User: Which surface of this SPOR domain-containing protein from Streptomyces does the antibody Fv cover?

Target: MSTLTAQMSSDGGPWRLYVVLYGESEWPTARFASGPVPTGADRREALAALGYEVVPGAEWAWIEDSQKPDDDSTPVVLIAAVDVREQEEVTA

Starting Fv: VH: QVQLVQSGAEVKKPGSSVKVSCKASGYTFSFFNIEWVRQAPGQGLEWMGIILPYDGMTDYNQRFKGRVTITADESTSTAYMELSSLRSEDTAVYYCARTRNDGRFAADLWGQGTLVTVSS VL: DIVMTQTPLSLSVTPGQPASISCRSSQSLVNSLGDQLLHWYLQKPGQSPQLLIYEASKRFSGVPDRFSGSGSGTDFTLKISRVEAEDVGVYYCMQARQSPLTFGQGTKLEIK

This is the structural model for those sequences.
């Protein structure tokens, strides 16, 4: 029902995915192995394990940045974001 | 040039409000949190709150009891912090800072600070 | 709120000598993934704070390797192997484990 934001990022280390829940001291978080960008299936599985799904029709948006602002000789930082929603419980 | 540029110094009366701006340039504004930190003269740093401009979600330090409001305008890449019912102890330098939204909240970019003086 | 306690609050160091700053938290700063959510900032005179060390031990890009961070749980240390004149300022630790985010009182480093 309510739309939330998930973000995923790496600066050369393991990929991390978060569901942003302001007002909470901890956010739902998943860690992936270092290396390749998690596949769409990997991301869906991680979100489902956290109790979330990508909003139908939403697409991941990506940006590229440098670890140190204004210094493009520093490691690349990749950040992705997508609209998510709480998924209904399917197994009991 | 990646930077956060804040509005100029303000002198305010007790009981009034102040709104400080923080304009981002050189990066994709909506993808990074903006947080606000203040520093009273000769004192340490105090966290006020945070916003993710992507969806407008916020979190506040409860010490301010609803006196602080943080907003963002994606079209101008600008975040705002408004503090109401000002008291003399609100005299401080107010900083905005950017953090990656990765659950770690390390601030890798800071504005130059805005002095707000509250005097009777 | 998590209380962050820095010691010493003031430090006077001869150039070329080491310096060490301690930061202690009232609660563990380890999250469920094992991250140490403790960061170190330096505020040089008349400047905004700048990030030095994140996640207890990770040096931010461009920070000289004479700065190092260590520790875990509730006890953390920032070390400067050989203090230089440009290291003058106030050092803050900050916890990012839970809201509200909180800073230590600061450690003022001076050259003697």
């Amino acid at each position: 029902m309510s739309t939330l934001t998930a973000q995923m990022s790496s600066d050369g280390g393991p990929w991390r995915l978060y569901v942003v829940l302001y007002g909470e001291s901890e956010w739902p978080t998943a860690r992936f192995a270092s290396g390749p960008v998690p596949t769409g299936a990997d991301r869906r599985e991680a979100l489902a394990a956290l109790g979330y799904e990508v909003v139908p029709g939403a697409e991941w948006a990506w940006i590229e940045d440098s670890q140190k602002p204004d210094d493009d000789s520093t490691p690349v930082v990749l950040i992705a974001a997508v609209d998510v929603r709480e998924q209904e419980e399917v197994t009991a | 040039q990646v930077q956060l540029v804040q509005s100029g110094a303000e002198v305010k009366k007790p009981g009034s409000s102040v709104k400080v701006s923080c304009k981002a340039s050189g990066y994709t504004f909506s993808f990074f949190n903006i947080e606000w930190v203040r520093q009273a003269p000769g004192q340490g740093l105090e966290w006020m709150g945070i916003i993710l401009p992507y969806d407008g979600m916020t979190d506040y330090n409860q010490r301010f009891k609803g006196r602080v409001t943080i907003t963002a305008d994606e079209s101008t890449s600008t975040a705002y912090m408004e503090l109401s019912s000002l008291r003399s102890e609100d005299t401080a330098v107010y900083y905005c800072a950017r953090t990656r939204n990765d659950g770690r909240f390390a601030a890798d970019l800071w504005g130059q600070g805005t002095l707000v003086t509250v005097s009777s | 709120d998590i209380v962050m306690t820095q010691t010493p609050l003031s430090l006077s160091v001869t150039p070329g000598q080491p310096a060490s700053i301690s930061c202690r938290s009232s609660q563990s700063l380890v999250n469920s993934l094992g991250d140490q959510l403790l960061h170190w900032y330096l505020q040089k005179p008349g400047q905004s704070p700048q990030l030095l060390i994140y996640e207890a031990s990770k040096r931010f890009s461009g920070v000289p390797d004479r700065f190092s961070g260590s520790g875990s749980g509730t006890d953390f240390t920032l070390k400067i192997s050989r203090v230089e004149a440009e290291d003058v300022g106030v050092y803050y630790c900050m916890q990012a484990r839970q809201s509200p985010l909180t800073f230590g009182q600061g450690t003022k480093l001076e050259i003697k």

Advisor: It covers a face of beta strands and the adjoining loops. That surface includes a hydrophobic patch around I63, I79 and A81, the aromatic Y22 and W27, the acidic D65 and the basic R16. Binder residues carry VH or VL, target residues have no prefix, and numbering is sequential along each chain. All structures and changes in binding here come from computation, not measurement.

User: Each trial builds on the best design so far, the parent. What does VH F32R do?

Advisor: VH F32R is predicted to bind more weakly. The CDR-H1 phenylalanine rests against I63, D65 and I79, while the arginine cannot be placed reliably. Losing a ring from this largely hydrophobic patch is the likely cost.

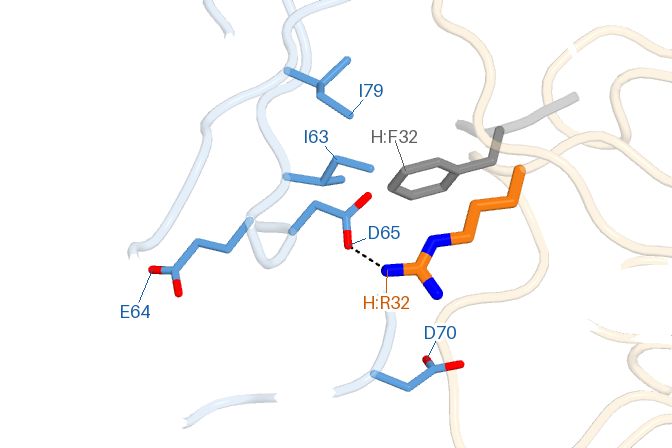
VH F32R near I63, D65 and I79, with the old side chain gray, the new one orange and target residues blue. These views use one predicted model apiece and draw its polar contacts as dashes; the description keeps to bonds found in a majority of the models.

User: What about VL F60Y?

Advisor: Predicted binding is about the same with VL F60Y, so the parent stays. Either ring in this CDR-L2 position lies against Q67 and K68, and the added hydroxyl finds no evident partner.

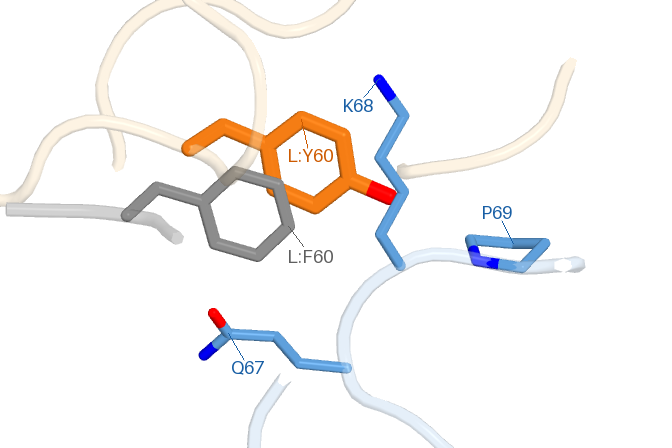
VL F60Y beside Q67, K68 and P69.

User: And VH T58L?

Advisor: VH T58L leaves predicted binding essentially unchanged and is not kept. Threonine and leucine both only graze Y22 from CDR-H2, so this side chain probably contributes little.

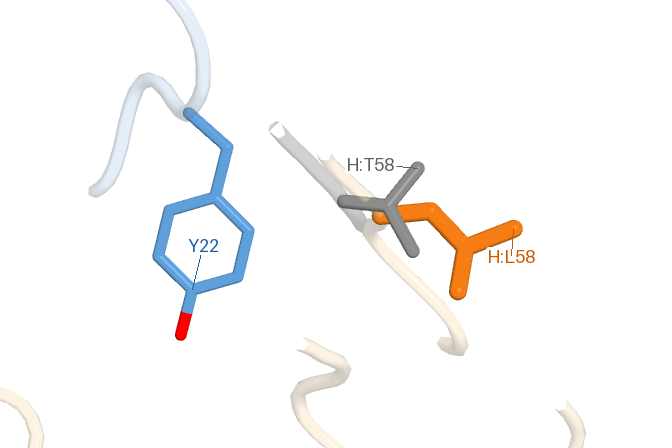
VH T58L with the target's Y22.

User: How does VH M57Q fare?

Advisor: VH M57Q is predicted to bind more tightly and becomes the parent. In CDR-H2, methionine simply leans on Y22. Glutamine touches both V20 and Y22 and hydrogen-bonds to their backbone. Its amide plausibly satisfies polar groups on this loop that methionine leaves unpaired.

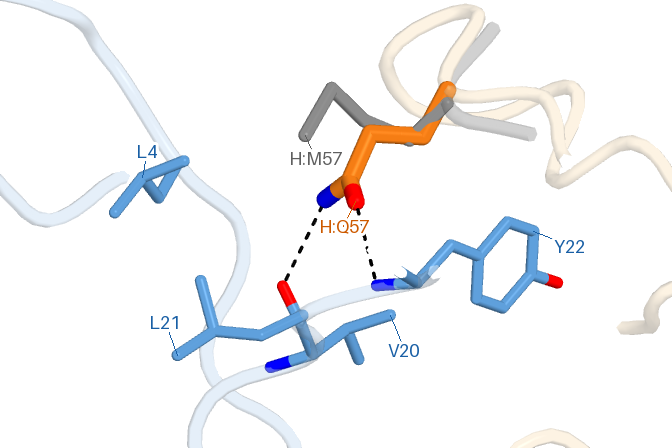
VH M57Q beside V20, L21 and Y22.

User: What happens with VH I51W?

Advisor: With VH I51W, the Fv is predicted to bind more weakly. This CDR-H2 isoleucine only brushes Y22, and tryptophan makes no lasting target contact. Some contacts appear elsewhere, but Y22 loses its hydrogen bond from VH N33 and its packing with VH I50. The swap may disturb the way the binder cradles that tyrosine.

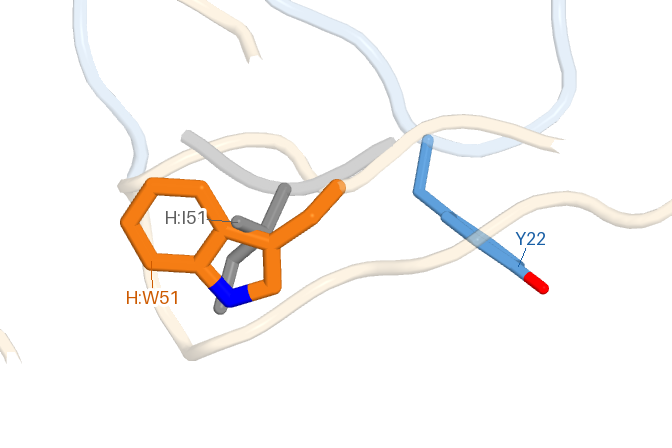
VH I51W with the target's Y22.

User: Does VL F60L change anything?

Advisor: VL F60L is predicted to bind about as tightly as the parent, which stays. Leucine gives up the ring's packing against Q67 and K68 and just skims Q67, while VL Y54 loses its hydrogen bond to Q67. These contacts seem to carry little weight.

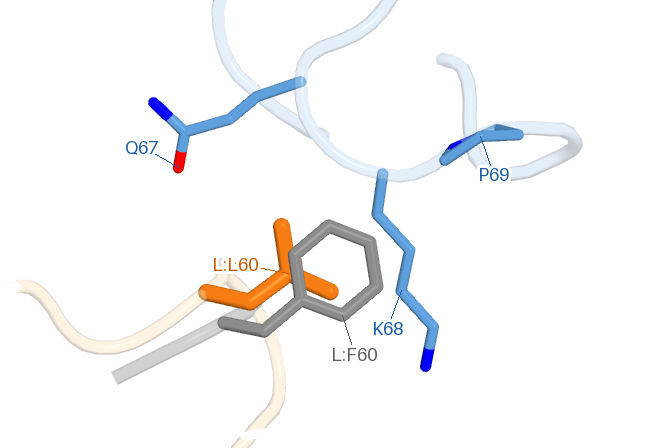
VL F60L beside Q67, K68 and P69.

User: What about VH N101I, in CDR-H3?

Advisor: Predicted binding holds level with VH N101I, and the swap is left out. Asparagine touches Q7 and V20 and makes a backbone hydrogen bond to Y18. Isoleucine instead meets the hydrophobic V77 and I79, and VH D102 takes over the bond to Y18, so gains may offset losses.

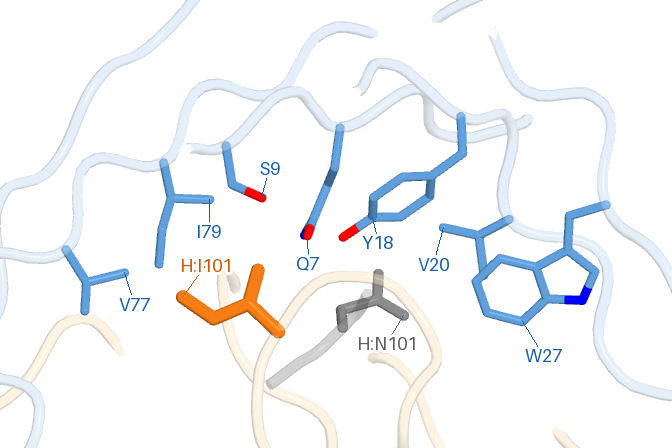
VH N101I among Q7, Y18, V20, V77 and I79.

User: And VH F31I, in CDR-H1?

Advisor: The VH F31I variant is predicted to bind more weakly. Phenylalanine spreads across A61, I63, I79, A80 and A81, whereas isoleucine no longer reaches A61 or A80. The patch appears to need a broad side chain, and new hydrogen bonds from CDR-H3 do not make up the difference.

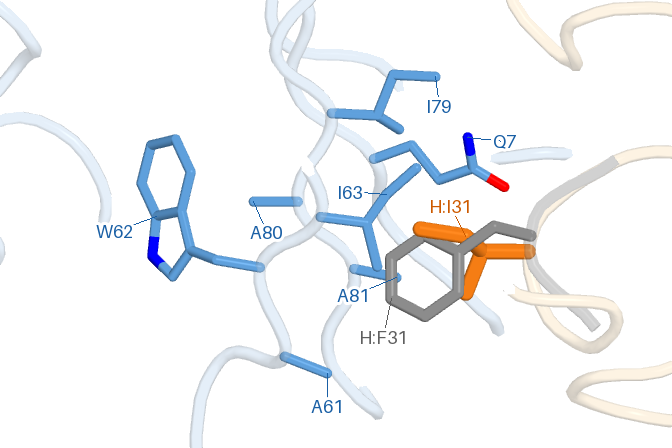
VH F31I against A61, I63, I79, A80 and A81.

User: What does VH R98L do?

Advisor: VH R98L is predicted to bind more weakly. At the base of CDR-H3, arginine forms a salt bridge with D65. Leucine, shorter and uncharged, keeps no stable hold on the target, so the missing charge pair is the likely cause.

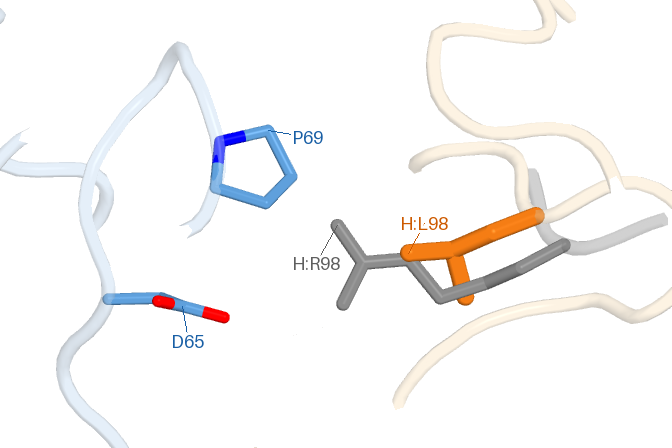
VH R98L near D65 and P69.

User: How about VH Q57V?

Advisor: Carrying VH Q57V, the design is predicted to bind more weakly. Valine still touches Y22 but loses V20, and its side chain cannot hydrogen-bond to the loop backbone. That supports the amide as the source of glutamine's advantage.

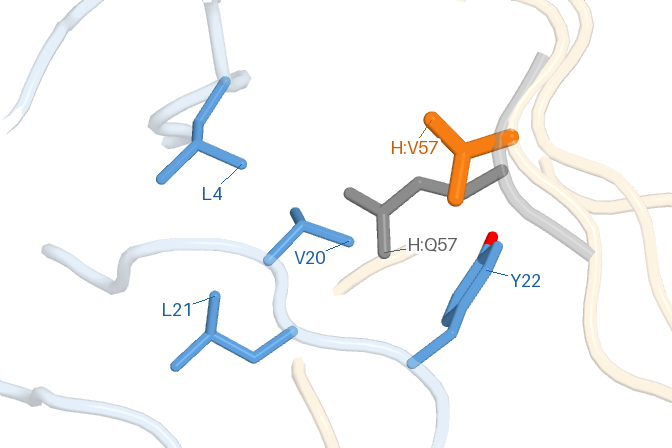
VH Q57V beside V20, L21 and Y22.

User: What comes of VH F105R?

Advisor: VH F105R makes no clear difference to predicted binding, so the parent stands. The CDR-H3 phenylalanine sits against Y22 and W27, and arginine has no persistent target contact. The contacts do not explain why that loss is tolerated.

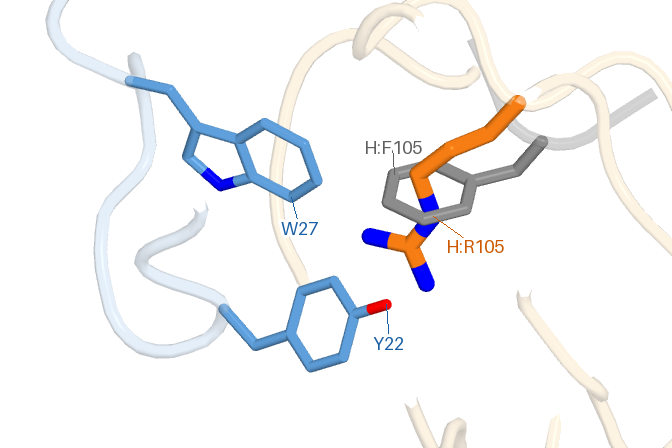
VH F105R near Y22 and W27.

User: And VH Q57F?

Advisor: VH Q57F is predicted to bind more weakly. The ring lies on Y22 and G23 but forfeits glutamine's hydrogen bonds to the backbone, and nearby VH L52 loses touch with T5 and V20. Hydrophobic bulk seems a poor substitute for polar pairing here.

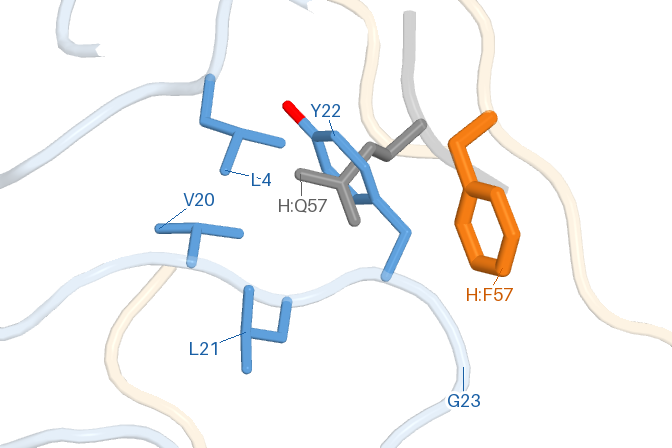
VH Q57F beside V20, Y22 and G23.

User: How does VH I51N turn out?

Advisor: The Fv with VH I51N is predicted to bind more weakly. Both residues scarcely reach Y22, so the contacts offer no explanation. Since tryptophan also fares worse, isoleucine may support the shape of CDR-H2 from within.

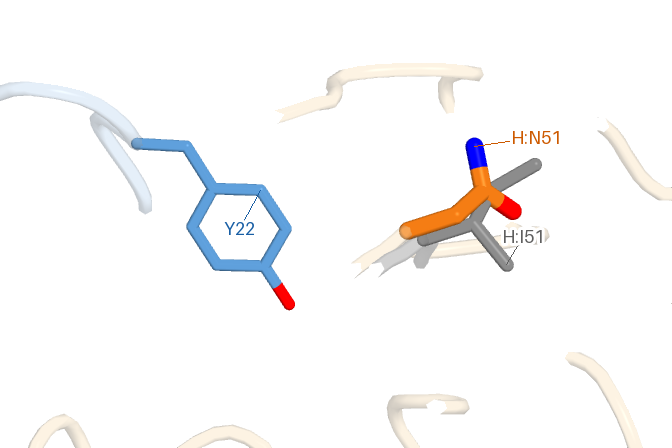
VH I51N with the target's Y22.

User: What about VH D59Y?

Advisor: VH D59Y is predicted to bind much like the parent and is not carried forward. In CDR-H2, tyrosine keeps aspartate's contact with Y22 and adds G23. Contacts lost elsewhere, at Q67 and P69, may cancel any gain.

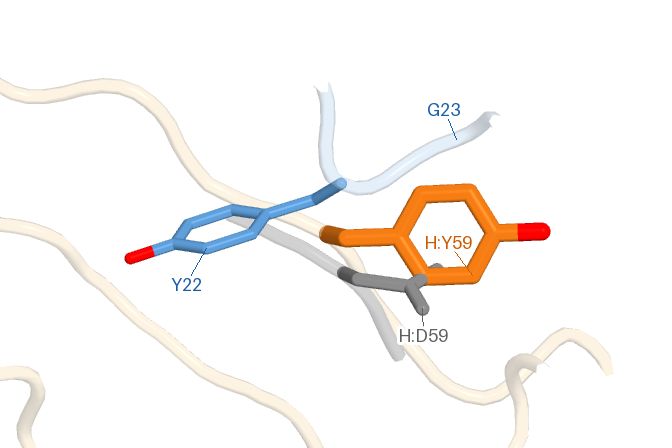
VH D59Y beside Y22 and G23.

User: What happens with VH R104Y?

Advisor: With VH R104Y, the design is predicted to bind more tightly, making it the new parent. The CDR-H3 arginine sits close to the similarly positive R16, whereas tyrosine hydrogen-bonds to it. Replacing repulsion with attraction probably helps. Nearby contacts also shift, with VH N101 now bonding to Q7 and VH D102 to S9.

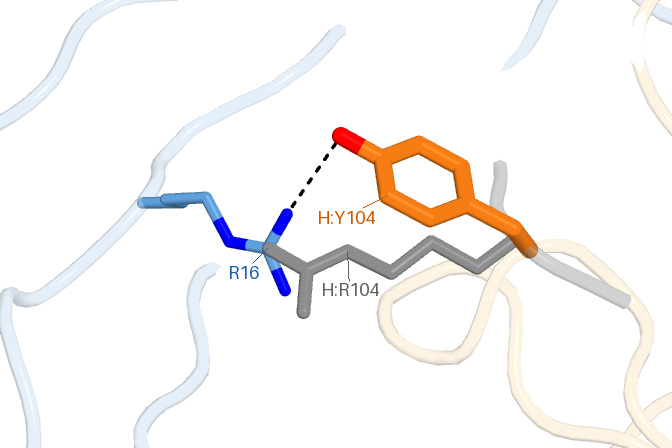
VH R104Y with the target's R16.

User: And VL F60W?

Advisor: Predicted binding hardly moves with VL F60W, and the parent is retained. Tryptophan touches Q67 but not K68. With tyrosine and leucine also neutral, this position looks tolerant.

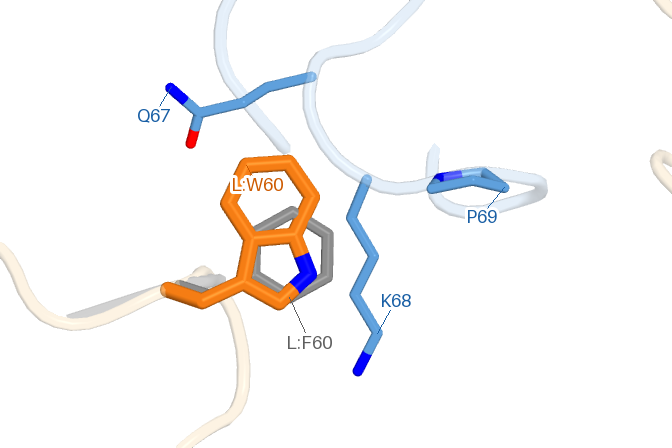
VL F60W beside Q67, K68 and P69.

User: How does VH Y54W fare?

Advisor: VH Y54W is predicted to bind more tightly and joins the parent. The CDR-H2 tyrosine rests on T5 and A81. Tryptophan keeps these, extends to A61 and V82, and hydrogen-bonds to D83. The larger indole seems well suited, covering more of the strands while offering an NH donor.

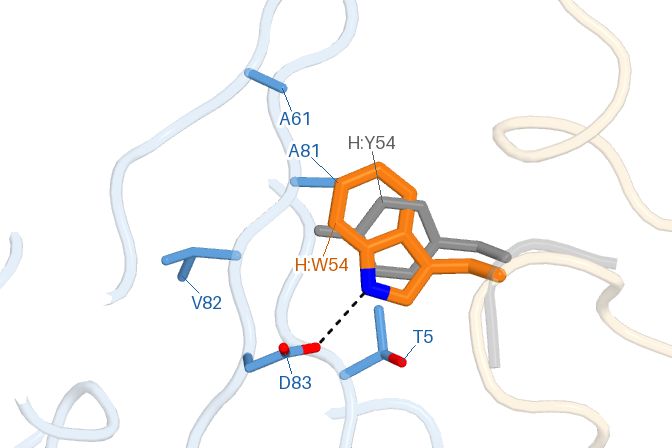
VH Y54W among T5, A61, A81, V82 and D83.

User: What does VH R98L do on this parent?

Advisor: Here VH R98L is predicted to bind far more weakly. The salt bridge to D65 again disappears, with no steady leucine contact to replace it. VH D102 also loses its hydrogen bond to S9, and VH L52 its backbone bond to Y22, which may add to the cost.

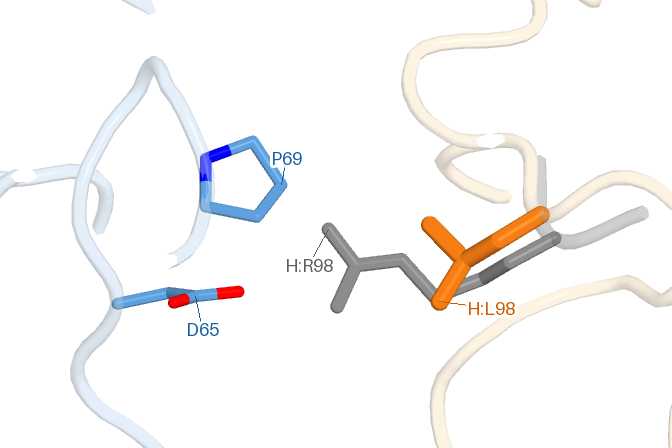
VH R98L near D65 and P69.

User: Which design is best overall?

Advisor: The one carrying VH M57Q/R104Y/Y54W, which is predicted to bind far more tightly than the start and has a confidently modelled interface.

Final Fv: VH: QVQLVQSGAEVKKPGSSVKVSCKASGYTFSFFNIEWVRQAPGQGLEWMGIILPWDGQTDYNQRFKGRVTITADESTSTAYMELSSLRSEDTAVYYCARTRNDGYFAADLWGQGTLVTVSS VL: DIVMTQTPLSLSVTPGQPASISCRSSQSLVNSLGDQLLHWYLQKPGQSPQLLIYEASKRFSGVPDRFSGSGSGTDFTLKISRVEAEDVGVYYCMQARQSPLTFGQGTKLEIK

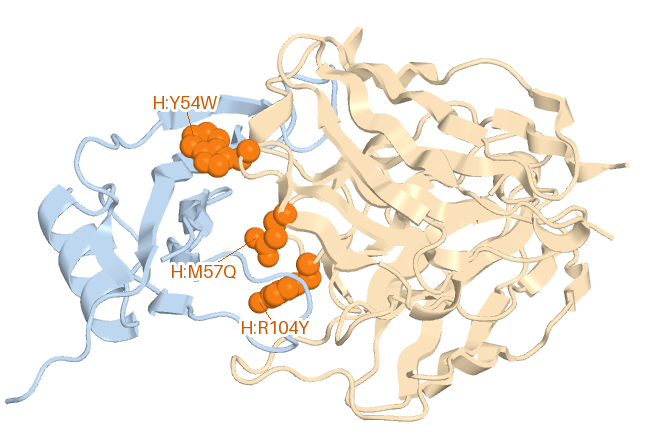
The final complex, with the target pale blue, the binder pale orange and the VH M57Q/R104Y/Y54W side chains as orange spheres.

User: What does this target want from a binder?

Advisor: The predictions favor an interface carried mainly by VH. Broad aromatic side chains suit the strands: VH F31 and VH F32 over I63 and I79, and VH W54 over A81 and V82, within reach of D83. Polar side chains do best with matching partners: the amide of VH Q57 at the backbone of V20 and Y22, the positive VH R98 at D65, and the neutral, hydrogen-bonding VH Y104 at R16.

They disfavor removing the salt bridge to D65, placing arginine beside R16, giving up the CDR-H1 rings, putting a hydrophobic residue at VH position 57, or replacing VH I51 despite its slight target contact. The swaps tried at VH T58, VH D59, VH N101, VH F105 and VL F60 leave predicted binding about level, so those positions appear to allow more freedom.